# Fitting a minibinder to a YopX domain protein

A cysteine sits between a leucine and an aspartate on a strand of our target, a YopX domain-containing protein from *Capnocytophaga*. The 66-residue starting minibinder lays a loop along that strand, while its helices reach a neighboring target helix. Nothing here is measured in a lab: structures and outcomes alike are computed.

Target: MSIINKIWKTEEKKLPCTNCIVFGNDNVIILDFVTYYESNTKKSSAEISPLCDTTISSILKYNPCENWVWVDIWNELIADGKQKFVCGEGSYGNEGFVACEDLEGNLIWGMFFDQTNPIAELKIIDNILIGITEHRESQIEINLKDITDIKFIIYDRD

Starting binder: GEIIRVSAAEFADILKELGLRPYPKRFASALAKALDDDDDDDIVPISSSQASLLIFRMIKSYLERR

Modelled complex:
Amino acid sequence: MSIINKIWKTEEKKLPCTNCIVFGNDNVIILDFVTYYESNTKKSSAEISPLCDTTISSILKYNPCENWVWVDIWNELIADGKQKFVCGEGSYGNEGFVACEDLEGNLIWGMFFDQTNPIAELKIIDNILIGITEHRESQIEINLKDITDIKFIIYDRD
Amino acid sequence: GEIIRVSAAEFADILKELGLRPYPKRFASALAKALDDDDDDDIVPISSSQASLLIFRMIKSYLERR
């Protein structure tokens, strides 16, 4: 059993304490998460992009700081009886996560985001997994045909 | 942000030792982009404000221990 699944299959679920995609085989894609604000238009936007591949073992060996963030599940969505998506919060109020489990509760993949806020609701539209944030101010969009294709959409202010 | 300067060759060796594999290939230049007008093009600047804090901390810790 992988390191991440030894942890994920406990009552205290954790993800790597960095913007990332972690896979059930301990592979990790570290993500860059950058937000932009244009004061003249009052538009906020964000860009999420892969930076590098690594592994849980490399992070545990070489990271001098905290390796893990505890996550709490707020909601779930079961897709066609094949897999289960979960979402919720990290340890701090500005953090969010989304994860995909098989029907046995093994992690297929997990995503931690350090600046989305908690993700409170999930839906699927045309192979896009959409996570709506706690106060309905933004959404994360994950292309289920290529989960490295991630968008964070910040809604316009009224 | 804090800036760490290494040669391009040393940078590649550090990433390999740390088990960090750039994705896409332009990842290394994205980490170093802000200081591209240096007078030594063999030197890679690594900034805490442009990199994932995890990656920066792993590199910094590695350099401090060697």
């Amino acid at each position: 059993m992988s390191i991440i699944n030894k942890i994920w299959k406990t009552e205290e679920k954790k993800l790597p304490c960095t913007n990332c995609i972690v896979f059930g085989n301990d592979n990790v894609i570290i993500l860059d998460f950058v937000t932009y604000y244009e004061s003249n238009t009052k538009k906020s936007s964000a860009e999420i992009s892969p930076l590098c591949d690594t592994t849980i073992s490399s992070i545990l060996k070489y990271n001098p700081c905290e390796n893990w963030v505890w996550v709490d599940i707020w909601n779930e969505l079961i897709a066609d009886g094949k897999q289960k998506f979960v979402c919720g919060e990290g340890s701090y109020g500005n953090e969010g996560f989304v994860a995909c489990e098989d029907l046995e509760g093994n992690l297929i993949w997990g995503m931690f985001f350090d600046q989305t806020n908690p993700i409170a609701e999930l839906k699927i539209i045309d192979n896009i997994l959409i996570g709506i944030t706690e106060h309905r101010e933004s959404q994360i969009e994950i292309n289920l045909k290529d989960i490295t294709d991630i968008k964070f959409i910040i809604y316009d202010r009224d | 942000g804090e800036i760490i300067r290494v040669s391009a060759a040393e940078f590649a060796d550090i990433l390999k030792e740390l088990g960090l594999r750039p994705y896409p290939k332009r990842f290394a230049s994205a980490l170093a982009k802000a200081l591209d007008d240096d007078d030594d093009d063999d030197i890679v600047p690594i900034s805490s404000s442009q990199a994932s804090l995890l990656i920066f901390r792993m590199i910094k810790s590695y350099l401090e221990r060697r």

Each variant is built on the best design so far, and its replacements are kept only if it takes over that role. Residues belong to the binder unless marked as the target's.

## Variant 1

Would tryptophan in place of Glu17 and Tyr23, plus glutamine in place of Gly19, bind better or worse than the starting design?

Prediction: Far worse.

The model cannot place this variant reliably. Originally, Tyr23 lies against target Pro50, Leu51 and Cys52, while the backbones of Glu17 and Gly19 hydrogen-bond to target Tyr62 and Thr54, respectively. Bulkier residues may crowd this close approach.

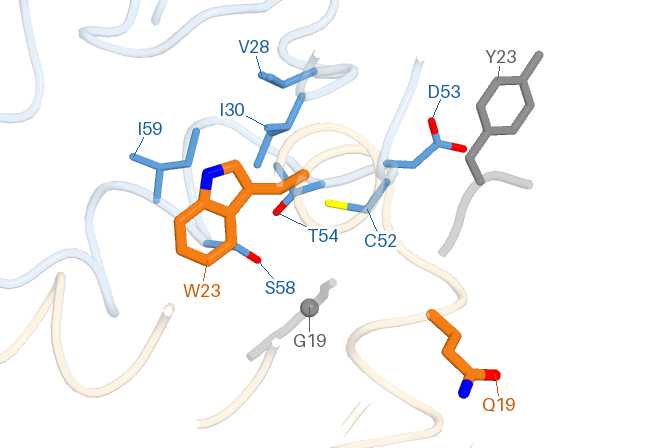
Tryptophan 23 and glutamine 19, overlaid on the earlier pose near target Cys52 and Thr54, with old side chains gray, new ones orange and target residues blue. These views use one predicted model apiece and draw its polar contacts as dashes; only those that persist from model to model count as bonds in the text.

## Variant 2

Does binding tighten with alanine in place of Leu18, valine in place of Arg21 and Phe27, and glutamate in place of Tyr23?

Prediction: No, it is much weaker.

No dependable pose emerges. Leu18 normally covers target Tyr62, and both aromatic rings rest on target Leu51. Shrinking all three probably sacrifices too much nonpolar contact.

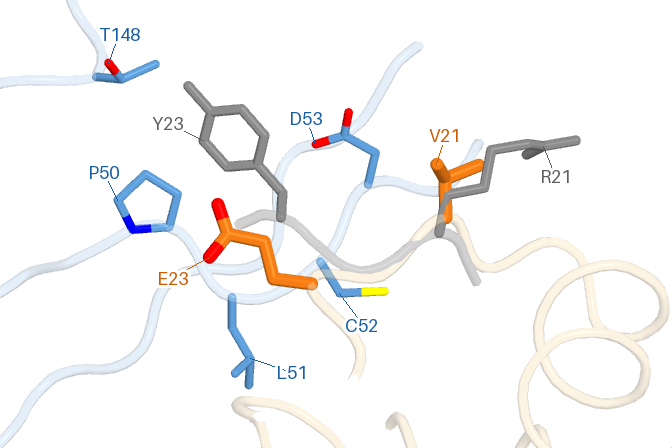
Glutamate 23 and valine 21 near target Leu51 and Asp53.

## Variant 3

Where do we stand with valine in place of Leu18 and Leu54, and threonine in place of Arg21 and Arg26?

Prediction: Ahead of the starting design.

Thr26 hydrogen-bonds to the backbone of target Pro50, where arginine had no lasting contact. Val18 adds a backbone bond to target Ser58, and Thr21 preserves one to target Asp53. Val54 touches less than leucine did, but Met58 gains target Ser58 and Ile59. Smaller side chains may allow closer seating. All four carry forward.

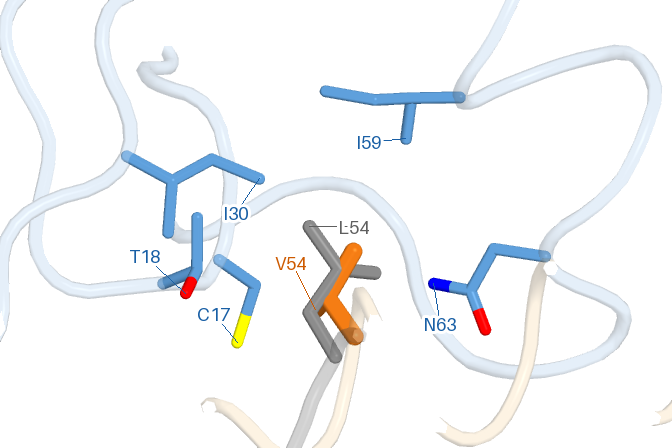
Valine in place of Leu54 near target Thr18, Ile30 and Ile59.

## Variant 4

Tighter, looser or the same: valine in place of Leu20, histidine in place of Thr21, methionine in place of Ile55 and tryptophan in place of Arg65?

Prediction: Much looser.

Ile55 nestles against target Ile30, Leu51 and Cys52, which flexible methionine only grazes. Trp65 loses arginine's hydrogen bond to the backbone of target Lys61. Val20 shifts from target Thr54 to Cys52, and His21 keeps its backbone bond.

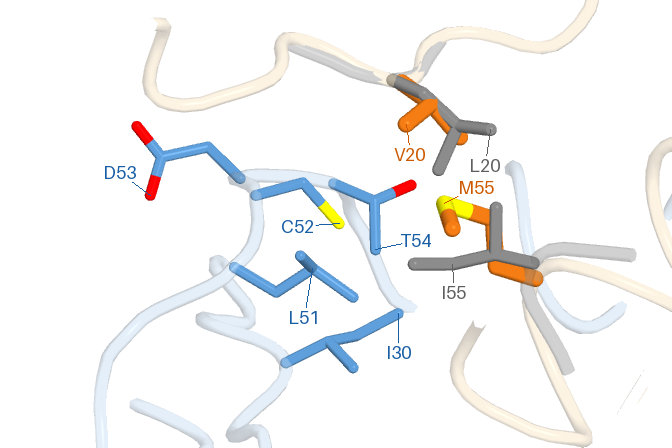
Valine 20 and methionine 55 near target Ile30, Leu51 and Cys52.

## Variant 5

Good or bad for binding: threonine in place of Gly19 and methionine in place of Tyr23?

Prediction: Very bad.

The pose becomes uncertain. In the best design so far, Tyr23 spans target Ile29 and Pro50 through Asp53, hydrogen-bonding to that aspartate. Methionine lacks both ring and hydroxyl, though threonine could also disturb the loop.

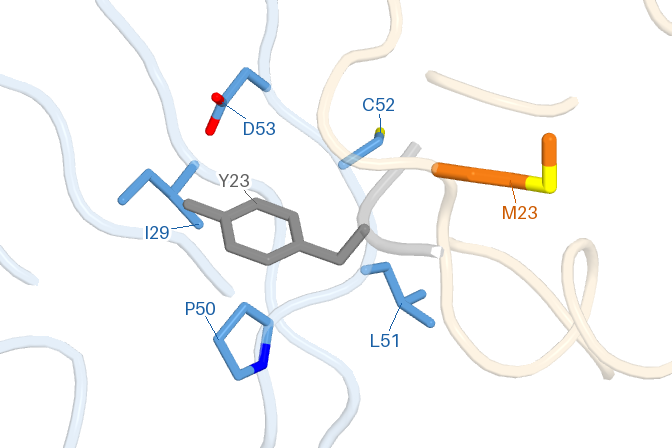
Methionine in place of Tyr23, overlaid on the earlier pose beside target Pro50 through Asp53.

## Variant 6

Would valine in place of Ala51 and threonine in place of Ser61 bind better or worse?

Prediction: Better.

Val51 just reaches target Leu51. Thr61, like serine, leans on target Tyr62 and hydrogen-bonds to its backbone. Extra nonpolar surface may help, but the contacts explain little, and Val18 even loses its bond to target Ser58. Both replacements stay.

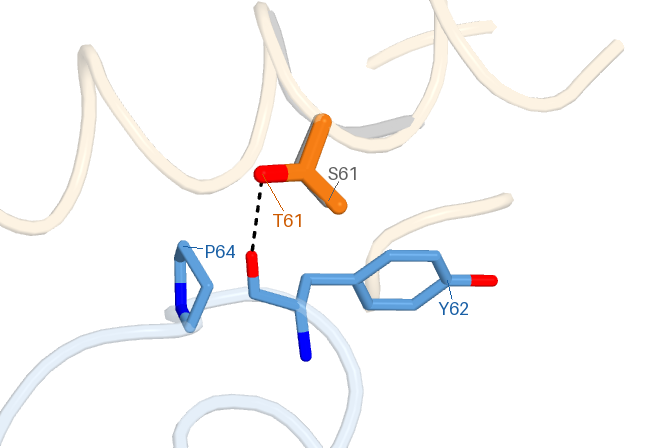
Threonine in place of Ser61 near target Tyr62 and Pro64.

## Variant 7

Does proline in place of Val18, with valine in place of Pro22, bind more tightly?

Prediction: No, far more weakly.

The model finds no convincing arrangement. Proline may distort the first helix where Val18 meets target Tyr62. Pro22 only brushes target Leu51 and Cys52, but its rigidity may shape the loop.

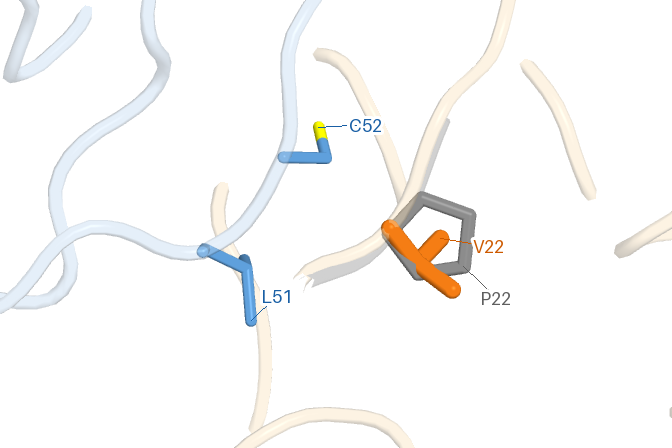
Valine in place of Pro22 near target Leu51 and Cys52.

## Variant 8

Where does the binder stand with valine in place of Gly19, methionine in place of Leu20 and serine in place of Ala30?

Prediction: Far behind the best design so far.

Position 19 loses its backbone bond to target Thr54, position 20 leaves target Cys52, and both merely skim target Asp53. Ser30 and Phe27 lose touch with target Leu51. The loop may need a backbone shape that comes easily to glycine.

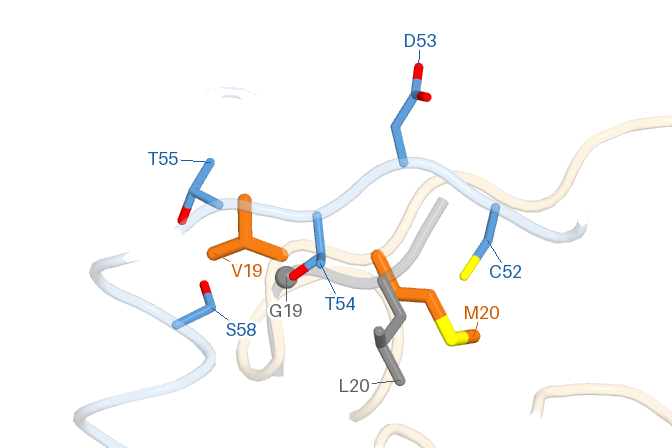
Methionine 20 and valine 19 near target Cys52, Asp53 and Thr54.

## Variant 9

What is the verdict on glutamate in place of Phe27 and Arg65, leucine in place of Ile55 and phenylalanine in place of Tyr62?

Prediction: Much looser.

Target Leu51 loses both Phe27 and its contact with position 55; charged glutamate is a poor match for such a greasy surface. Glu65 drops the bond to target Lys61, while Phe62 still meets the target's own Tyr62.

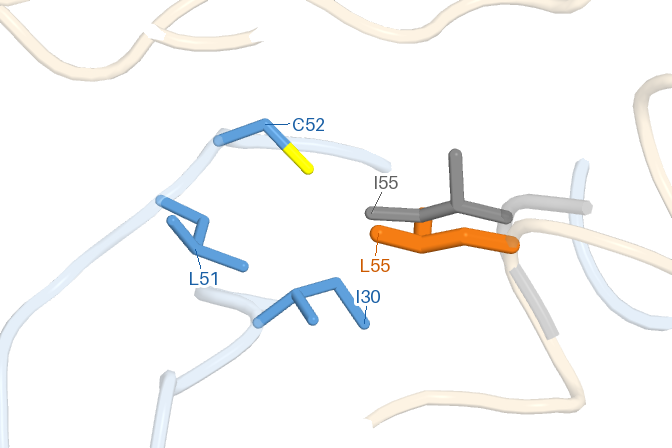
Leucine in place of Ile55 near target Ile30, Leu51 and Cys52.

## Variant 10

Is it good or bad to put aspartate in place of Leu20, methionine in place of Pro22, isoleucine in place of Phe27 and lysine in place of Arg57?

Prediction: Very bad.

No pose is trustworthy here. Aspartate brings charge where leucine covered target Cys52, and isoleucine removes the ring from target Leu51. Either could hurt, obscuring lysine's effect beside target Asn63.

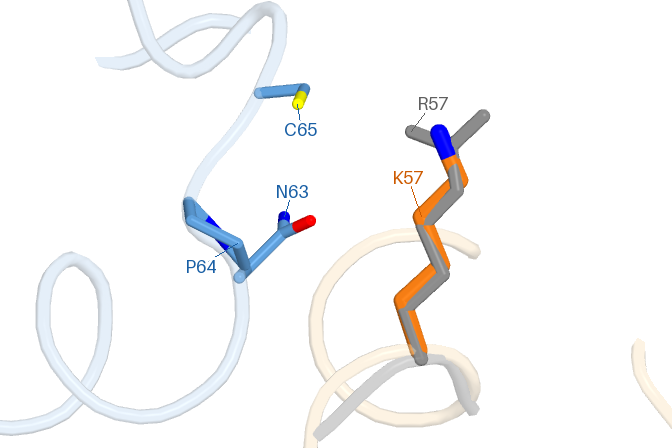
Lysine in place of Arg57 near target Asn63, Pro64 and Cys65.

## Variant 11

Is binding better or worse with leucine in place of Tyr23, glutamine in place of Val51 and threonine in place of Ile55?

Prediction: Far worse.

Leu23 retains the backbone bond to target Leu51 but no longer reaches target Ile29 or Asp53. Smaller, polar Thr55 holds only target Ile30, and Gln51 remains peripheral. Thinner coverage of the strand is a plausible cause.

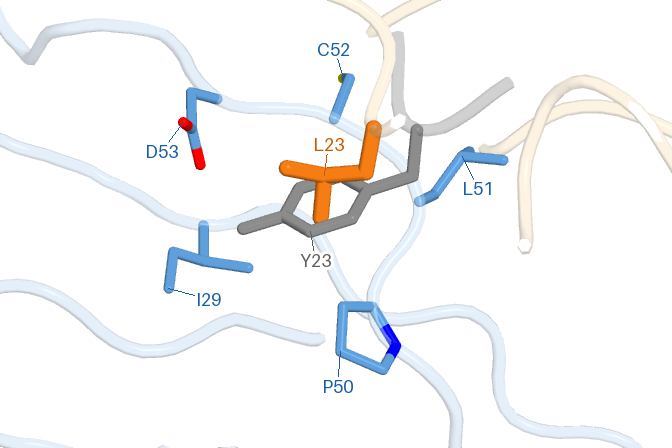
Leucine in place of Tyr23 beside target Ile29 and Pro50 through Asp53.

## Variant 12

Does the grip tighten with leucine in place of Val18, glycine in place of Thr21, arginine in place of Thr26 and serine in place of Leu53?

Prediction: No, it weakens greatly.

Positions 21 and 23 lose their backbone bonds to target Asp53 and Leu51, and Arg26 gives up the bond to target Pro50. Flexible glycine may loosen the strand pairing. Leu18's new bonds to target Thr54 and Ser58 apparently cannot compensate, and Ser53 stays off the interface.

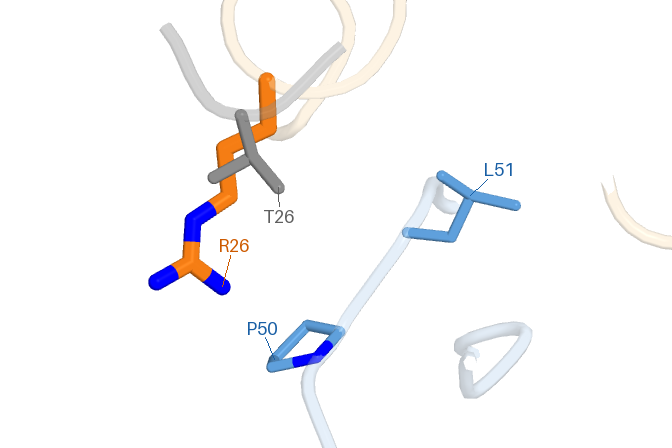
Arginine in place of Thr26 near target Pro50 and Leu51, with the old binder overlaid on the new pose.

## Variant 13

Where do histidine in place of Thr21 and Tyr23, and tryptophan in place of Ile55, leave the design?

Prediction: Behind the best design so far.

Both histidines preserve the backbone pairing, and Trp55 covers the same three target residues as isoleucine. However, His23's smaller ring loses side-chain contact with target Leu51 and Asp53. The variant trails despite a new salt bridge from Lys25 to target Asp146.

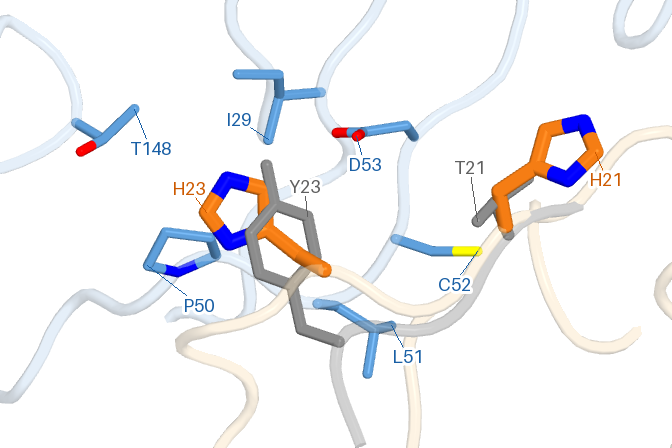
Histidines 21 and 23 near target Pro50 through Asp53.

## Variant 14

Tighter, looser or the same: histidine in place of Val18, threonine in place of Gly19, tryptophan in place of Thr21 and alanine in place of Pro22?

Prediction: Much looser.

The binder has no reliable placement. This segment normally bonds to target Asp53 and Thr54 through its backbone, so losing both glycine and proline may undo the necessary shape.

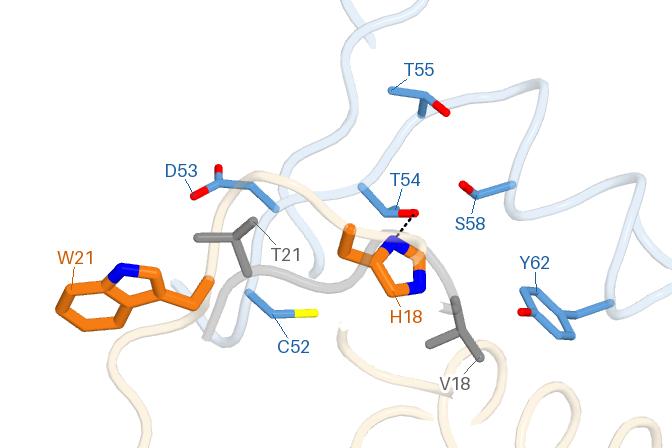
Tryptophan 21 and histidine 18 near target Asp53, Ser58 and Tyr62.

## Variant 15

Good or bad: leucine in place of Val18, arginine in place of Tyr23, threonine in place of Gln50 and glutamate in place of Arg65?

Prediction: Bad.

Arg23 covers the same stretch as tyrosine and forms a salt bridge with target Asp53. Leu18 still meets target Tyr62, and Thr50 makes no lasting contact. But Glu65 and Thr26 lack the bonds to target Lys61 and Pro50, which may outweigh the charge pairing.

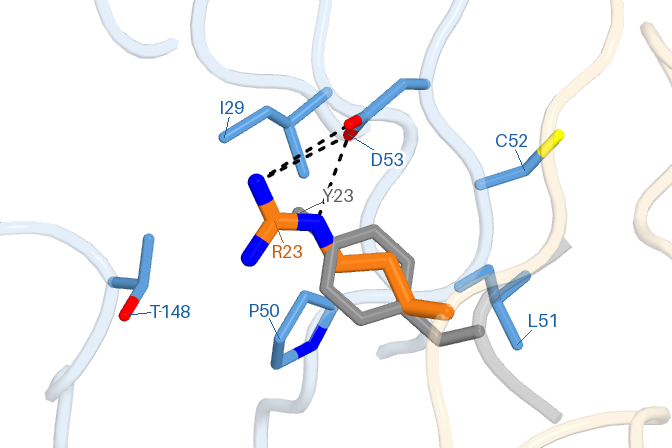
Arginine in place of Tyr23 near target Ile29, Leu51 and Asp53.

## Variant 16

Would phenylalanine in place of Thr21, glutamate in place of Pro22, leucine in place of Ala30 and alanine in place of Arg65 bind better or worse?

Prediction: Far worse.

Phe21 adds packing against target Asp53, but Tyr23 loses its hydrogen bonds to target Leu51 and Asp53, and Thr26 its bond to target Pro50. Leu30 and Ala65 hold nothing. Without proline, and with an acid near that aspartate, the loop may sit differently.

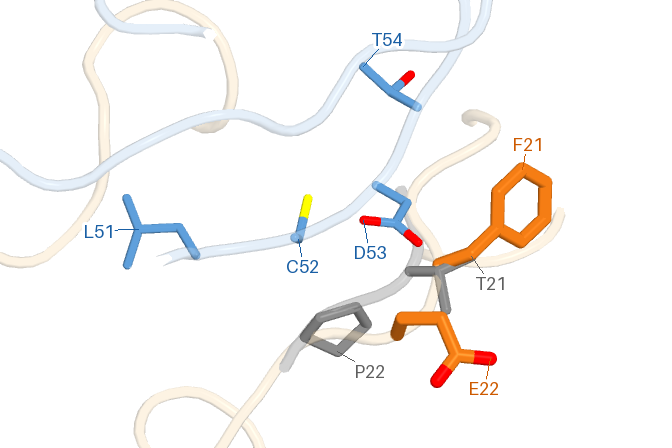
Phenylalanine 21 and glutamate 22 near target Cys52 and Asp53.

## Variant 17

Is binding tighter with serine in place of Gly19, leucine in place of Ser52 and isoleucine in place of Met58?

Prediction: No, much weaker.

The model cannot settle on a pose. Leucine lacks the hydroxyl Ser52 offers target Thr18, and isoleucine may lack Met58's reach across target Ser58, Ile59 and Tyr62. Losing glycine is another suspect.

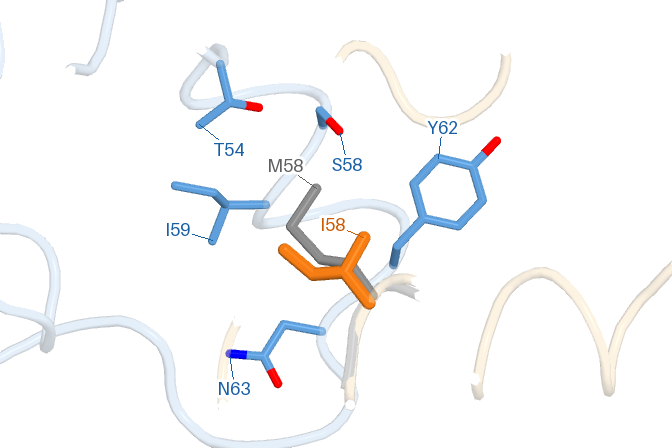
Isoleucine in place of Met58 near target Ser58, Ile59 and Tyr62.

## Variant 18

Where does the binder stand with isoleucine in place of Leu20, glutamate in place of Ser49 and asparagine in place of Arg57?

Prediction: Ahead of the best design so far.

Asn57's short amide hydrogen-bonds to target Asn63, which arginine only rested against. Ile20 stays on target Cys52, Glu49 makes no lasting contact, and Val54 gains target Ile30, though Tyr23 and Thr26 shed some packing. The new bond may contribute. All three carry forward.

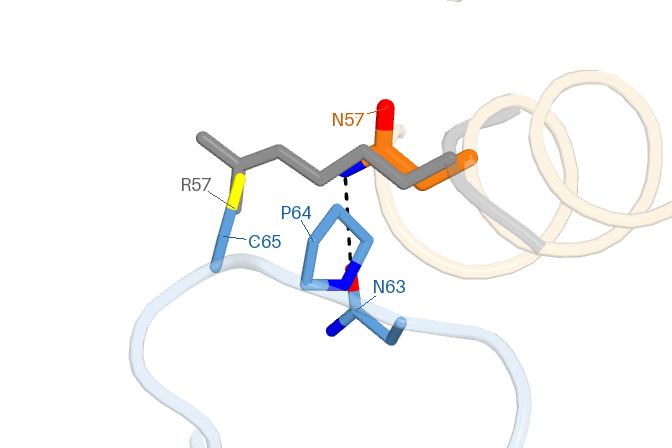
Asparagine in place of Arg57 near target Asn63 and Pro64.

## Variant 19

What is the verdict on arginine in place of Lys16, valine in place of Ile59 and glutamine in place of Arg65?

Prediction: Looser.

Positions 16 and 59 stay off the target. Shorter Gln65 misses the backbone of target Lys61 and only brushes target Tyr62. Lys33 also loses its salt bridge to target Asp32.

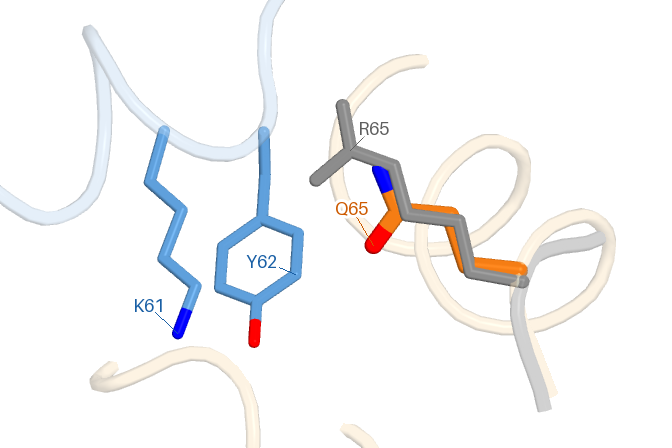
Glutamine in place of Arg65 near target Lys61 and Tyr62.

## What this target wants

The best design overall is variant 18, with a confidently modelled interface and far better predicted binding than the start.

Final binder: GEIIRVSAAEFADILKEVGITPYPKTFASALAKALDDDDDDDIVPISSEQVSLVIFNMIKTYLERR

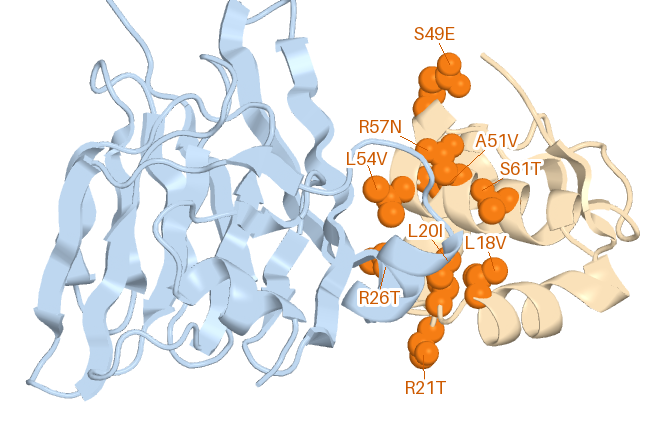
The final complex, with the target pale blue, the binder pale orange and side chains that differ from the start as orange spheres.

Every variant combines replacements, so individual preferences are inferences. Along the target's strand, the predictions favor backbone pairing from Thr21 and Tyr23 to target Asp53 and Leu51, with Gly19 and Pro22 probably setting the loop's shape. Tyrosine suits position 23 by offering both a broad ring and a hydrogen bond, and short, polar Thr26 reaches the backbone of target Pro50.

For the patch formed by target Ile30, Leu51 and Cys52, the predictions favor nonpolar partners: aromatic Phe27 and branched Ile20, Val54 and Ile55. Around target Tyr62, they favor Val18, long Met58 and the binder's own Tyr62 ring, edged by hydrogen bonds from Asn57, Thr61 and Arg65.

They argue against charge at positions 20 and 27, and against replacing Gly19, Pro22, Tyr23, Phe27, Ile55 or Arg65: every variant that alters one of those six is predicted to bind more weakly.